The target was the quinol monooxygenase YgiN from Actinomycetes.

Target sequence: MQVMIRCKVKPDEVARNLELLETVYEELESVQPDGLRYATFQLEDKVTFVAFVEMEDGPGVLRPLEAFQRYRATLDERCDEPSVMTMLHEVGSYRFH

Starting binder sequence: SPEVEALYERLRNKFPGQNGEDLQLGLRYLEENVSREEFIAYAREIERRMDSGELRTPEEVLDFIEELLAEARAARAAQ

The two are predicted to dock like this:
Amino acid sequence: MQVMIRCKVKPDEVARNLELLETVYEELESVQPDGLRYATFQLEDKVTFVAFVEMEDGPGVLRPLEAFQRYRATLDERCDEPSVMTMLHEVGSYRFH
Amino acid sequence: SPEVEALYERLRNKFPGQNGEDLQLGLRYLEENVSREEFIAYAREIERRMDSGELRTPEEVLDFIEELLAEARAARAAQ
């Protein structure tokens, strides 16, 4: 299962969002969950973040990730509007990270 | 199916925000990994347990969805 998450973070919350994302990726490096690929991008406007997530065995892999859950729990409070999650169908990939 | 879309909407309305998104993902994954007939039966059982008060929190609903997925995988492996 593959999803894209897009959010527009309030300008004065961008630094906090980056700090929380740092803890998410520290957790991912420590836990090294199987069947998860996760990449987050900040757009040139500095406020838009796009994440791509692949979960081979479904979203259950995300449930025990405490830093991820903390990041997500307050995300809508940091954004101008609720985050948008879009289901993806992979058409192809080549050496994406 | 109207029954399936009604369950997705009910969960989103009852559990807004991140909890609603997590439930949508979990339910979508279950739908993709079982037959249509099995999924309709599972959707009815989720609603029944929500109505009875057996499933009250997003975590309880997600736990039950994962149980249903495990049951469906075990049944398929036995065939």

All structures and changes in binding described here were predicted, not measured.

## Glutamate 59 to aspartate

With binder glutamate 59 changed to aspartate, the predicted hold on the target was essentially unchanged. The shorter side chain, in helix 4, kept the salt bridge to target Arg63, and a backbone hydrogen bond to that arginine appeared. Either acid seemed able to supply the charge. The starting sequence remained the working design.

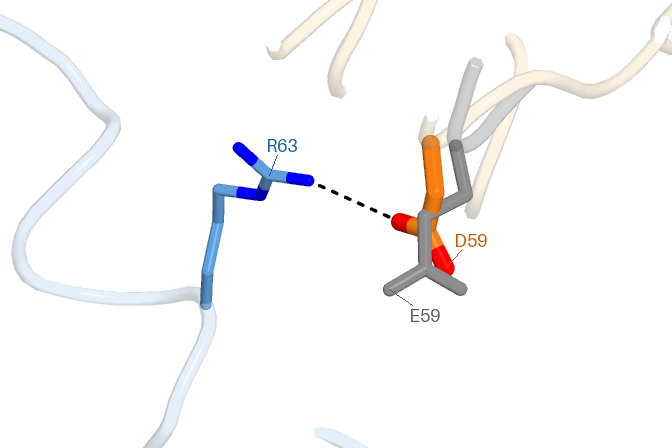
Binder glutamate 59 (old side chain, gray) to aspartate (new side chain, orange), with target Arg63 in blue. Here and below, any dashes link polar atoms that lie close in one sampled model; a bond that most other predictions lack is treated as absent in the text.

## Tyrosine 29 to glycine

The substitution of tyrosine 29 to glycine spared predicted affinity. In helix 2, the tyrosine had rested against target Met1, Asp57, Gly58 and Pro59, whereas glycine only grazed Met1 and Gly58. New contacts from binder Arg28 to target Met87 and from binder Glu32 to target Met1 may have offset the loss. Tyr29 was retained.

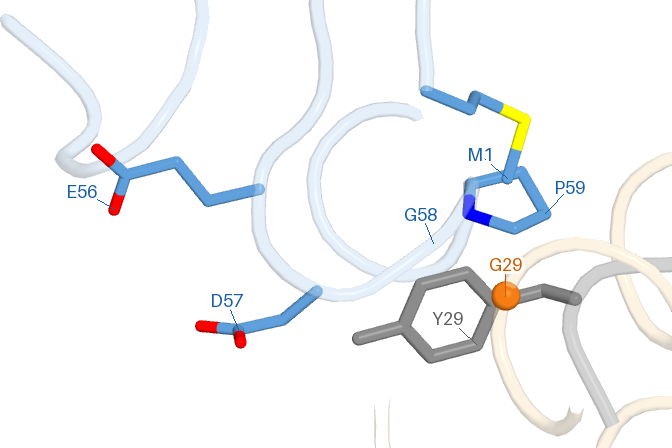
Tyrosine 29 to glycine, with target Met1 and Glu56 through Pro59.

## Aspartate 22 to methionine

Predicted engagement of the target intensified on changing aspartate 22 to methionine. This helix 2 position exchanged a salt bridge with target Arg72 for packing against the same residue, while binder Gln18 gained contacts with target Arg72, Leu75 and Asp76. Flexible, nonpolar methionine probably suited the hydrocarbon portion of the arginine. This variant became the working design.

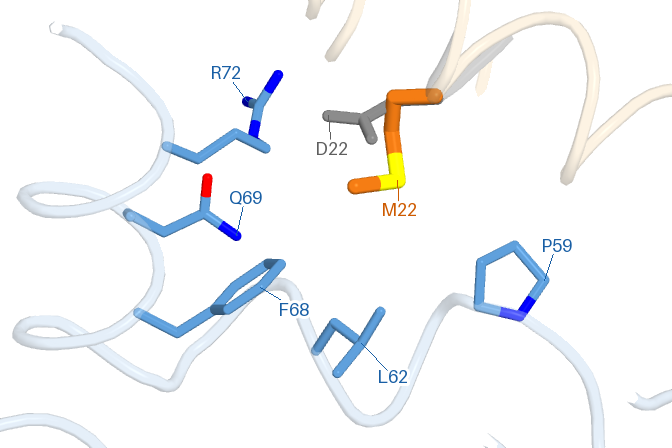
Aspartate 22 to methionine, with target Pro59, Leu62, Phe68, Gln69 and Arg72.

## Glycine 26 to tyrosine

The glycine 26 to tyrosine variant was predicted to engage the target more strongly than the working design did. Glycine, in helix 2, had scarcely reached target Pro59. Tyrosine lay against that proline and hydrogen-bonded to the backbone of target Gly60, apparently outweighing lost contacts from binder Asn19 to target Arg72 and binder Gln24 to target Met85. Tyr26 was carried forward.

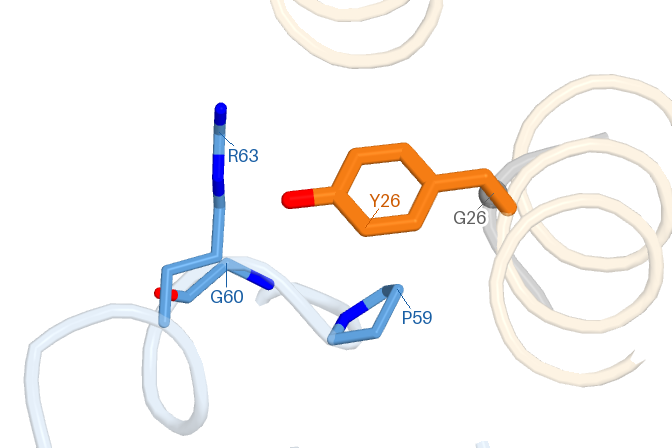
Glycine 26 to tyrosine, with target Pro59, Gly60 and Arg63.

## Proline 58 to glutamate

Following substitution of proline 58 to glutamate, the complex showed improved predicted binding. Proline, in helix 4, had made no steady target contact. Glutamate formed a salt bridge with target Arg72, plausibly replacing the charge pairing once provided by binder Asp22. Binder Met22, Gln24 and Leu25 also gained packing against target Leu62, Met85 and Val3, respectively, although binder Gln18 lost contacts. Glu58 joined the working design.

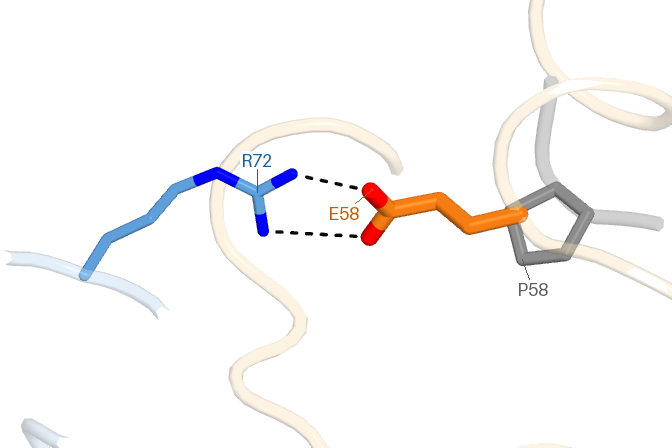
Proline 58 to glutamate, with target Arg72.

## Tyrosine 29 to serine

Changing tyrosine 29 to serine was predicted to give a much worse binder. The tyrosine by now hydrogen-bonded to the backbone of target Asp57 as well as covering Met1 and Asp57 through Pro59; serine reached only Met1. Binder Met22 and Glu58 also lost target Arg72. Since glycine had been tolerated earlier, the ring may have become more important as the interface changed. Tyr29 stayed.

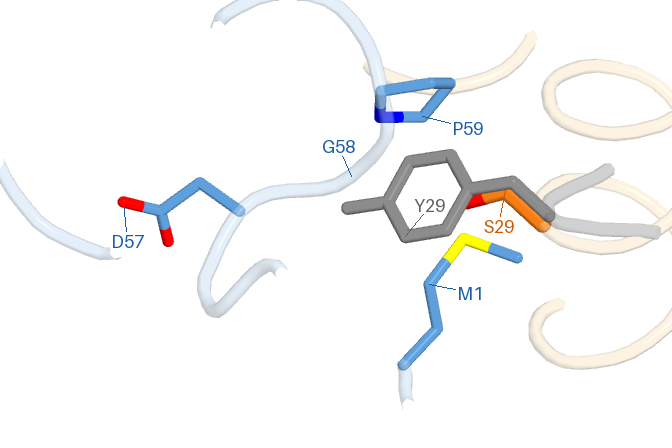
Tyrosine 29 to serine, with target Met1, Asp57, Gly58 and Pro59.

## Glutamate 58 to glutamine

With glutamate 58 changed to glutamine, the binder's modelled hold loosened. Glutamine, similar in size but neutral, lost the salt bridge to target Arg72 and found no lasting partner, suggesting that the charge mattered. Binder Gln18 regained contacts, but binder Met22 and Leu25 parted from target Leu62 and Val3. Glu58 was kept.

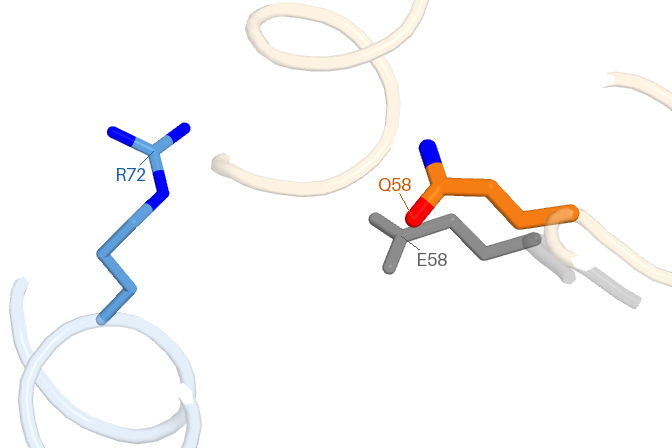
Glutamate 58 to glutamine, with target Arg72.

## Glutamine 24 to valine

The glutamine 24 to valine substitution left computed affinity about the same. Both side chains met target Met85 from helix 2, so the amide appeared dispensable. Binder Gln18 gained contacts with target Arg72 and Leu75, perhaps balancing lost packing against target Leu62 and Val3. Valine was not adopted.

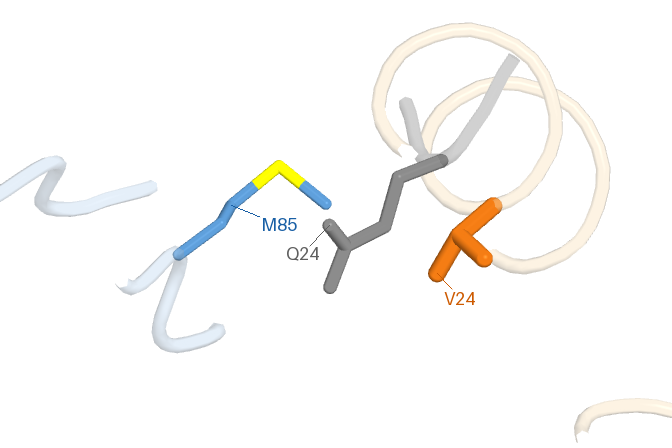
Glutamine 24 to valine, with target Met85.

## Glutamate 59 to glutamine

Predicted engagement waned in the glutamate 59 to glutamine variant. The salt bridge with target Arg63 became a hydrogen bond. Together with the tolerance for aspartate in the starting design, this suggested that negative charge mattered more here than side-chain length. The working design kept Glu59.

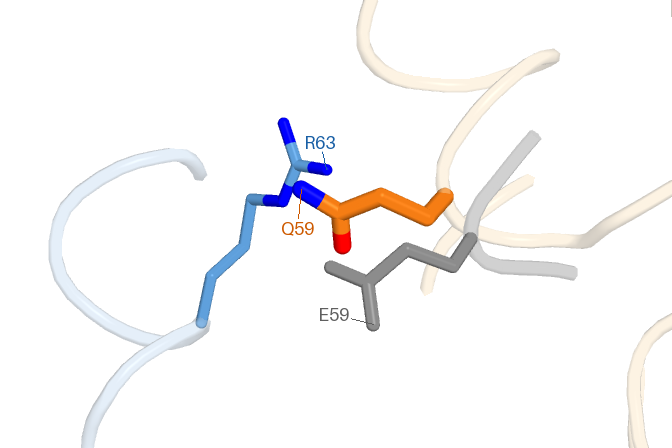
Glutamate 59 to glutamine, with target Arg63.

## Glutamine 24 to phenylalanine

The glutamine 24 to phenylalanine variant was predicted to engage the target less strongly than the working design did. The ring kept the contact with target Met85 and extended to Met87, while binder Gln18 gained contacts with target Arg72 and Asp76. These gains did not explain the decline, and the variant was set aside.

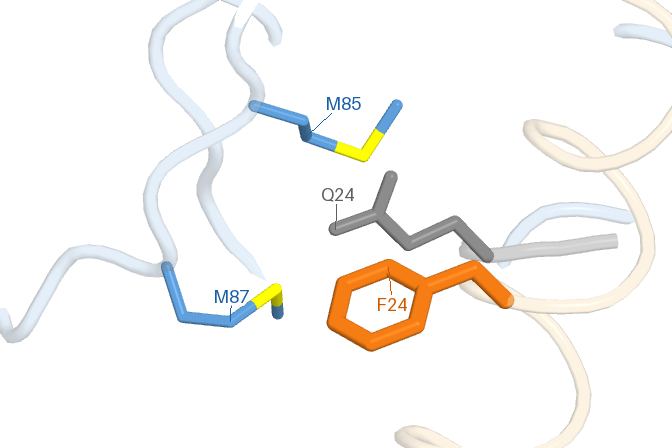
Glutamine 24 to phenylalanine, with target Met85 and Met87.

## Glutamate 21 to leucine

After substitution of glutamate 21 to leucine, computed binding was essentially unchanged. Leucine preserved this helix 2 position's contact with target Met85 and added target Ile5, and binder Arg28 also reached Met85. Although leucine matched these nonpolar neighbours chemically, the extra packing brought no evident benefit. Glu21 remained.

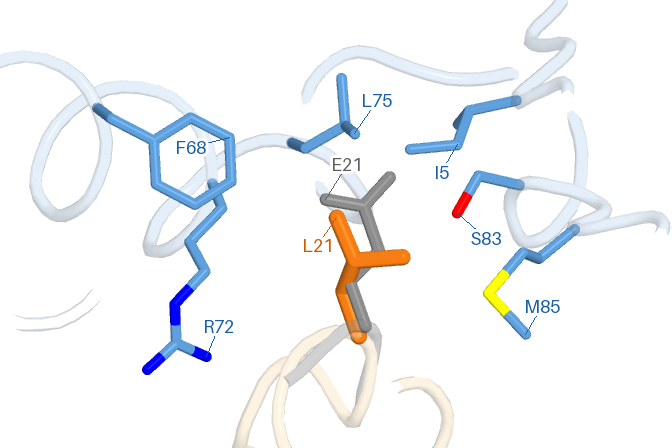
Glutamate 21 to leucine, with target Ile5, Phe68, Arg72, Leu75, Ser83 and Met85.

## Asparagine 19 to alanine

Changing asparagine 19 to alanine gave a far worse predicted binder. This loop asparagine had only brushed target Arg72, Ala73, Leu75 and Asp76, and alanine grazed Arg72 alone. Although binder Gln18 gained contacts, helix 2 lost packing against target Val3, Leu62 and, through binder Gln24, Met85. Asparagine may have helped position the loop and helix, since its direct contacts hardly explained so large an effect. It was retained.

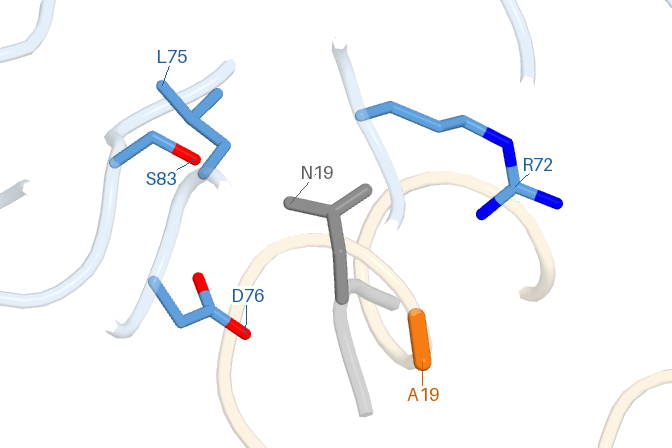
Asparagine 19 to alanine, with target Arg72, Leu75, Asp76 and Ser83.

## Leucine 62 to valine

With binder leucine 62 changed to valine, the predicted hold weakened. Both residues lay against target Arg63, and binder Glu21 and Glu66 gained contacts with target Arg72 and Arg63, respectively, so the contacts offered no clear cause. Shorter, beta-branched valine may have fitted less closely or suited helix 4 less well. Leucine was kept.

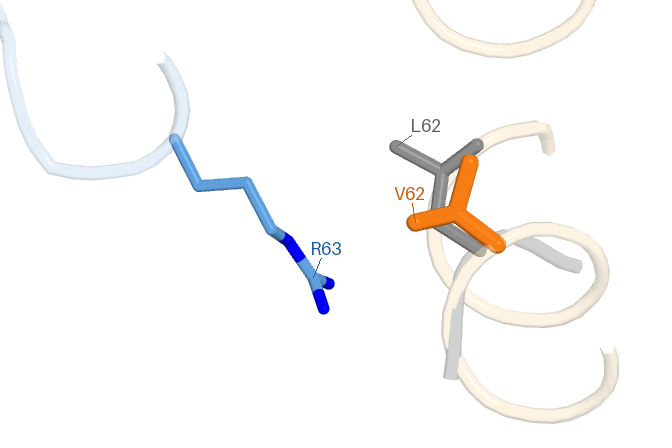
Binder leucine 62 to valine, with target Arg63.

## Tyrosine 26 to leucine

The tyrosine 26 to leucine substitution severely compromised predicted affinity. In the working design, tyrosine spanned target Pro59 and Arg63, whereas leucine reached only Pro59. New polar contacts from binder Glu21 to target Ser83 and binder Glu66 to target Arg63 did not compensate. Like the original glycine, leucine probably lacked the reach and broad face of the ring. Tyr26 stayed.

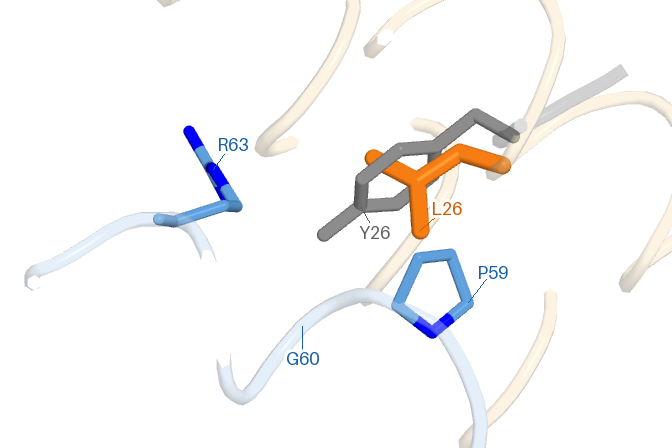
Tyrosine 26 to leucine, with target Pro59, Gly60 and Arg63.

## Tyrosine 29 to glutamate

Modelled engagement declined on changing tyrosine 29 to glutamate. Glutamate still met target Met1 and Pro59 but lost Gly58 and Asp57, including the backbone hydrogen bond. Its length may have preserved more packing than serine had, although its charge was a poor match for nearby Asp57. Contacts gained elsewhere did not make up the difference, and the variant was dropped.

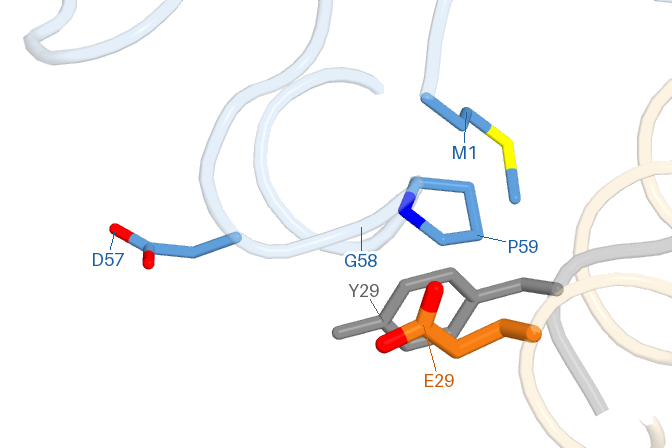
Tyrosine 29 to glutamate, with target Met1, Asp57, Gly58 and Pro59.

## Tyrosine 29 to threonine

The tyrosine 29 to threonine variant was predicted to engage the target far less strongly than the working design did. Threonine only skimmed target Met1, Gly58 and Pro59 and lost the hydrogen bond to Asp57. As with serine, binder Met22 and Glu58 lost target Arg72, which paired with binder Glu21 instead. In this background, tyrosine appeared to help seat the wider interface, and it was retained.

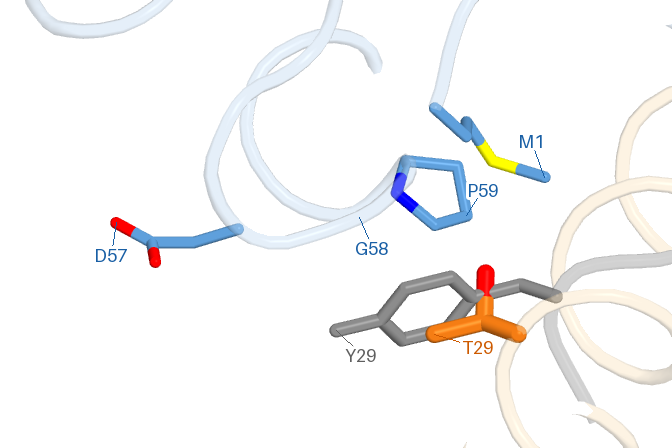
Tyrosine 29 to threonine, with target Met1, Asp57, Gly58 and Pro59.

## Final design and target preferences

The best design combined aspartate 22 to methionine, glycine 26 to tyrosine and proline 58 to glutamate. Its predicted binding was far better than that of the starting design, and its interface was modelled with confidence.

Final binder sequence: SPEVEALYERLRNKFPGQNGEMLQLYLRYLEENVSREEFIAYAREIERRMDSGELRTEEEVLDFIEELLAEARAARAAQ

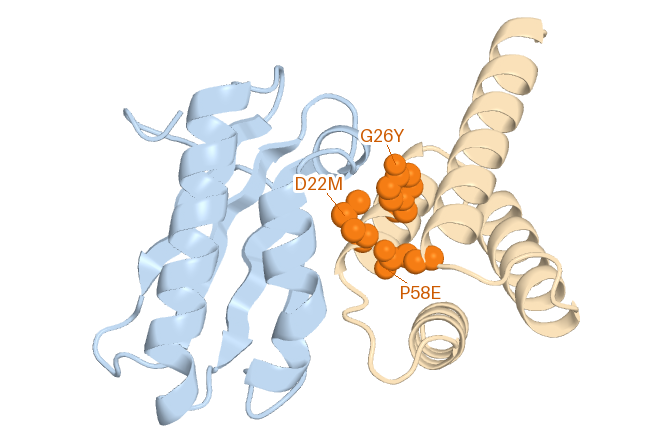
The final complex, with the target in pale blue, the binder in pale orange and side chains that differ from the start as orange spheres.

The predictions favored a binder with nonpolar and aromatic side chains along helix 2: Met22 against target Leu62 and Arg72, Leu25 against target Val3, Pro59 and Met85, Tyr26 across target Pro59 and Arg63, and Tyr29 over target Met1 and Asp57 through Pro59. On helix 4, they favored acids at positions 58 and 59, paired with target Arg72 and Arg63, respectively. Binder Leu62 and Asp63 also engaged Arg63, and the binder's loop Asn19 mattered despite little direct contact.

Binder positions 21 and 24 tolerated leucine and valine, respectively, without predicted gain. The predictions disfavored neutral glutamine at 58 or 59, phenylalanine at 24, valine at 62 and glutamate at 29. The largest penalties came from alanine at 19, leucine at 26 and, once the three retained substitutions were in place, serine or threonine at 29.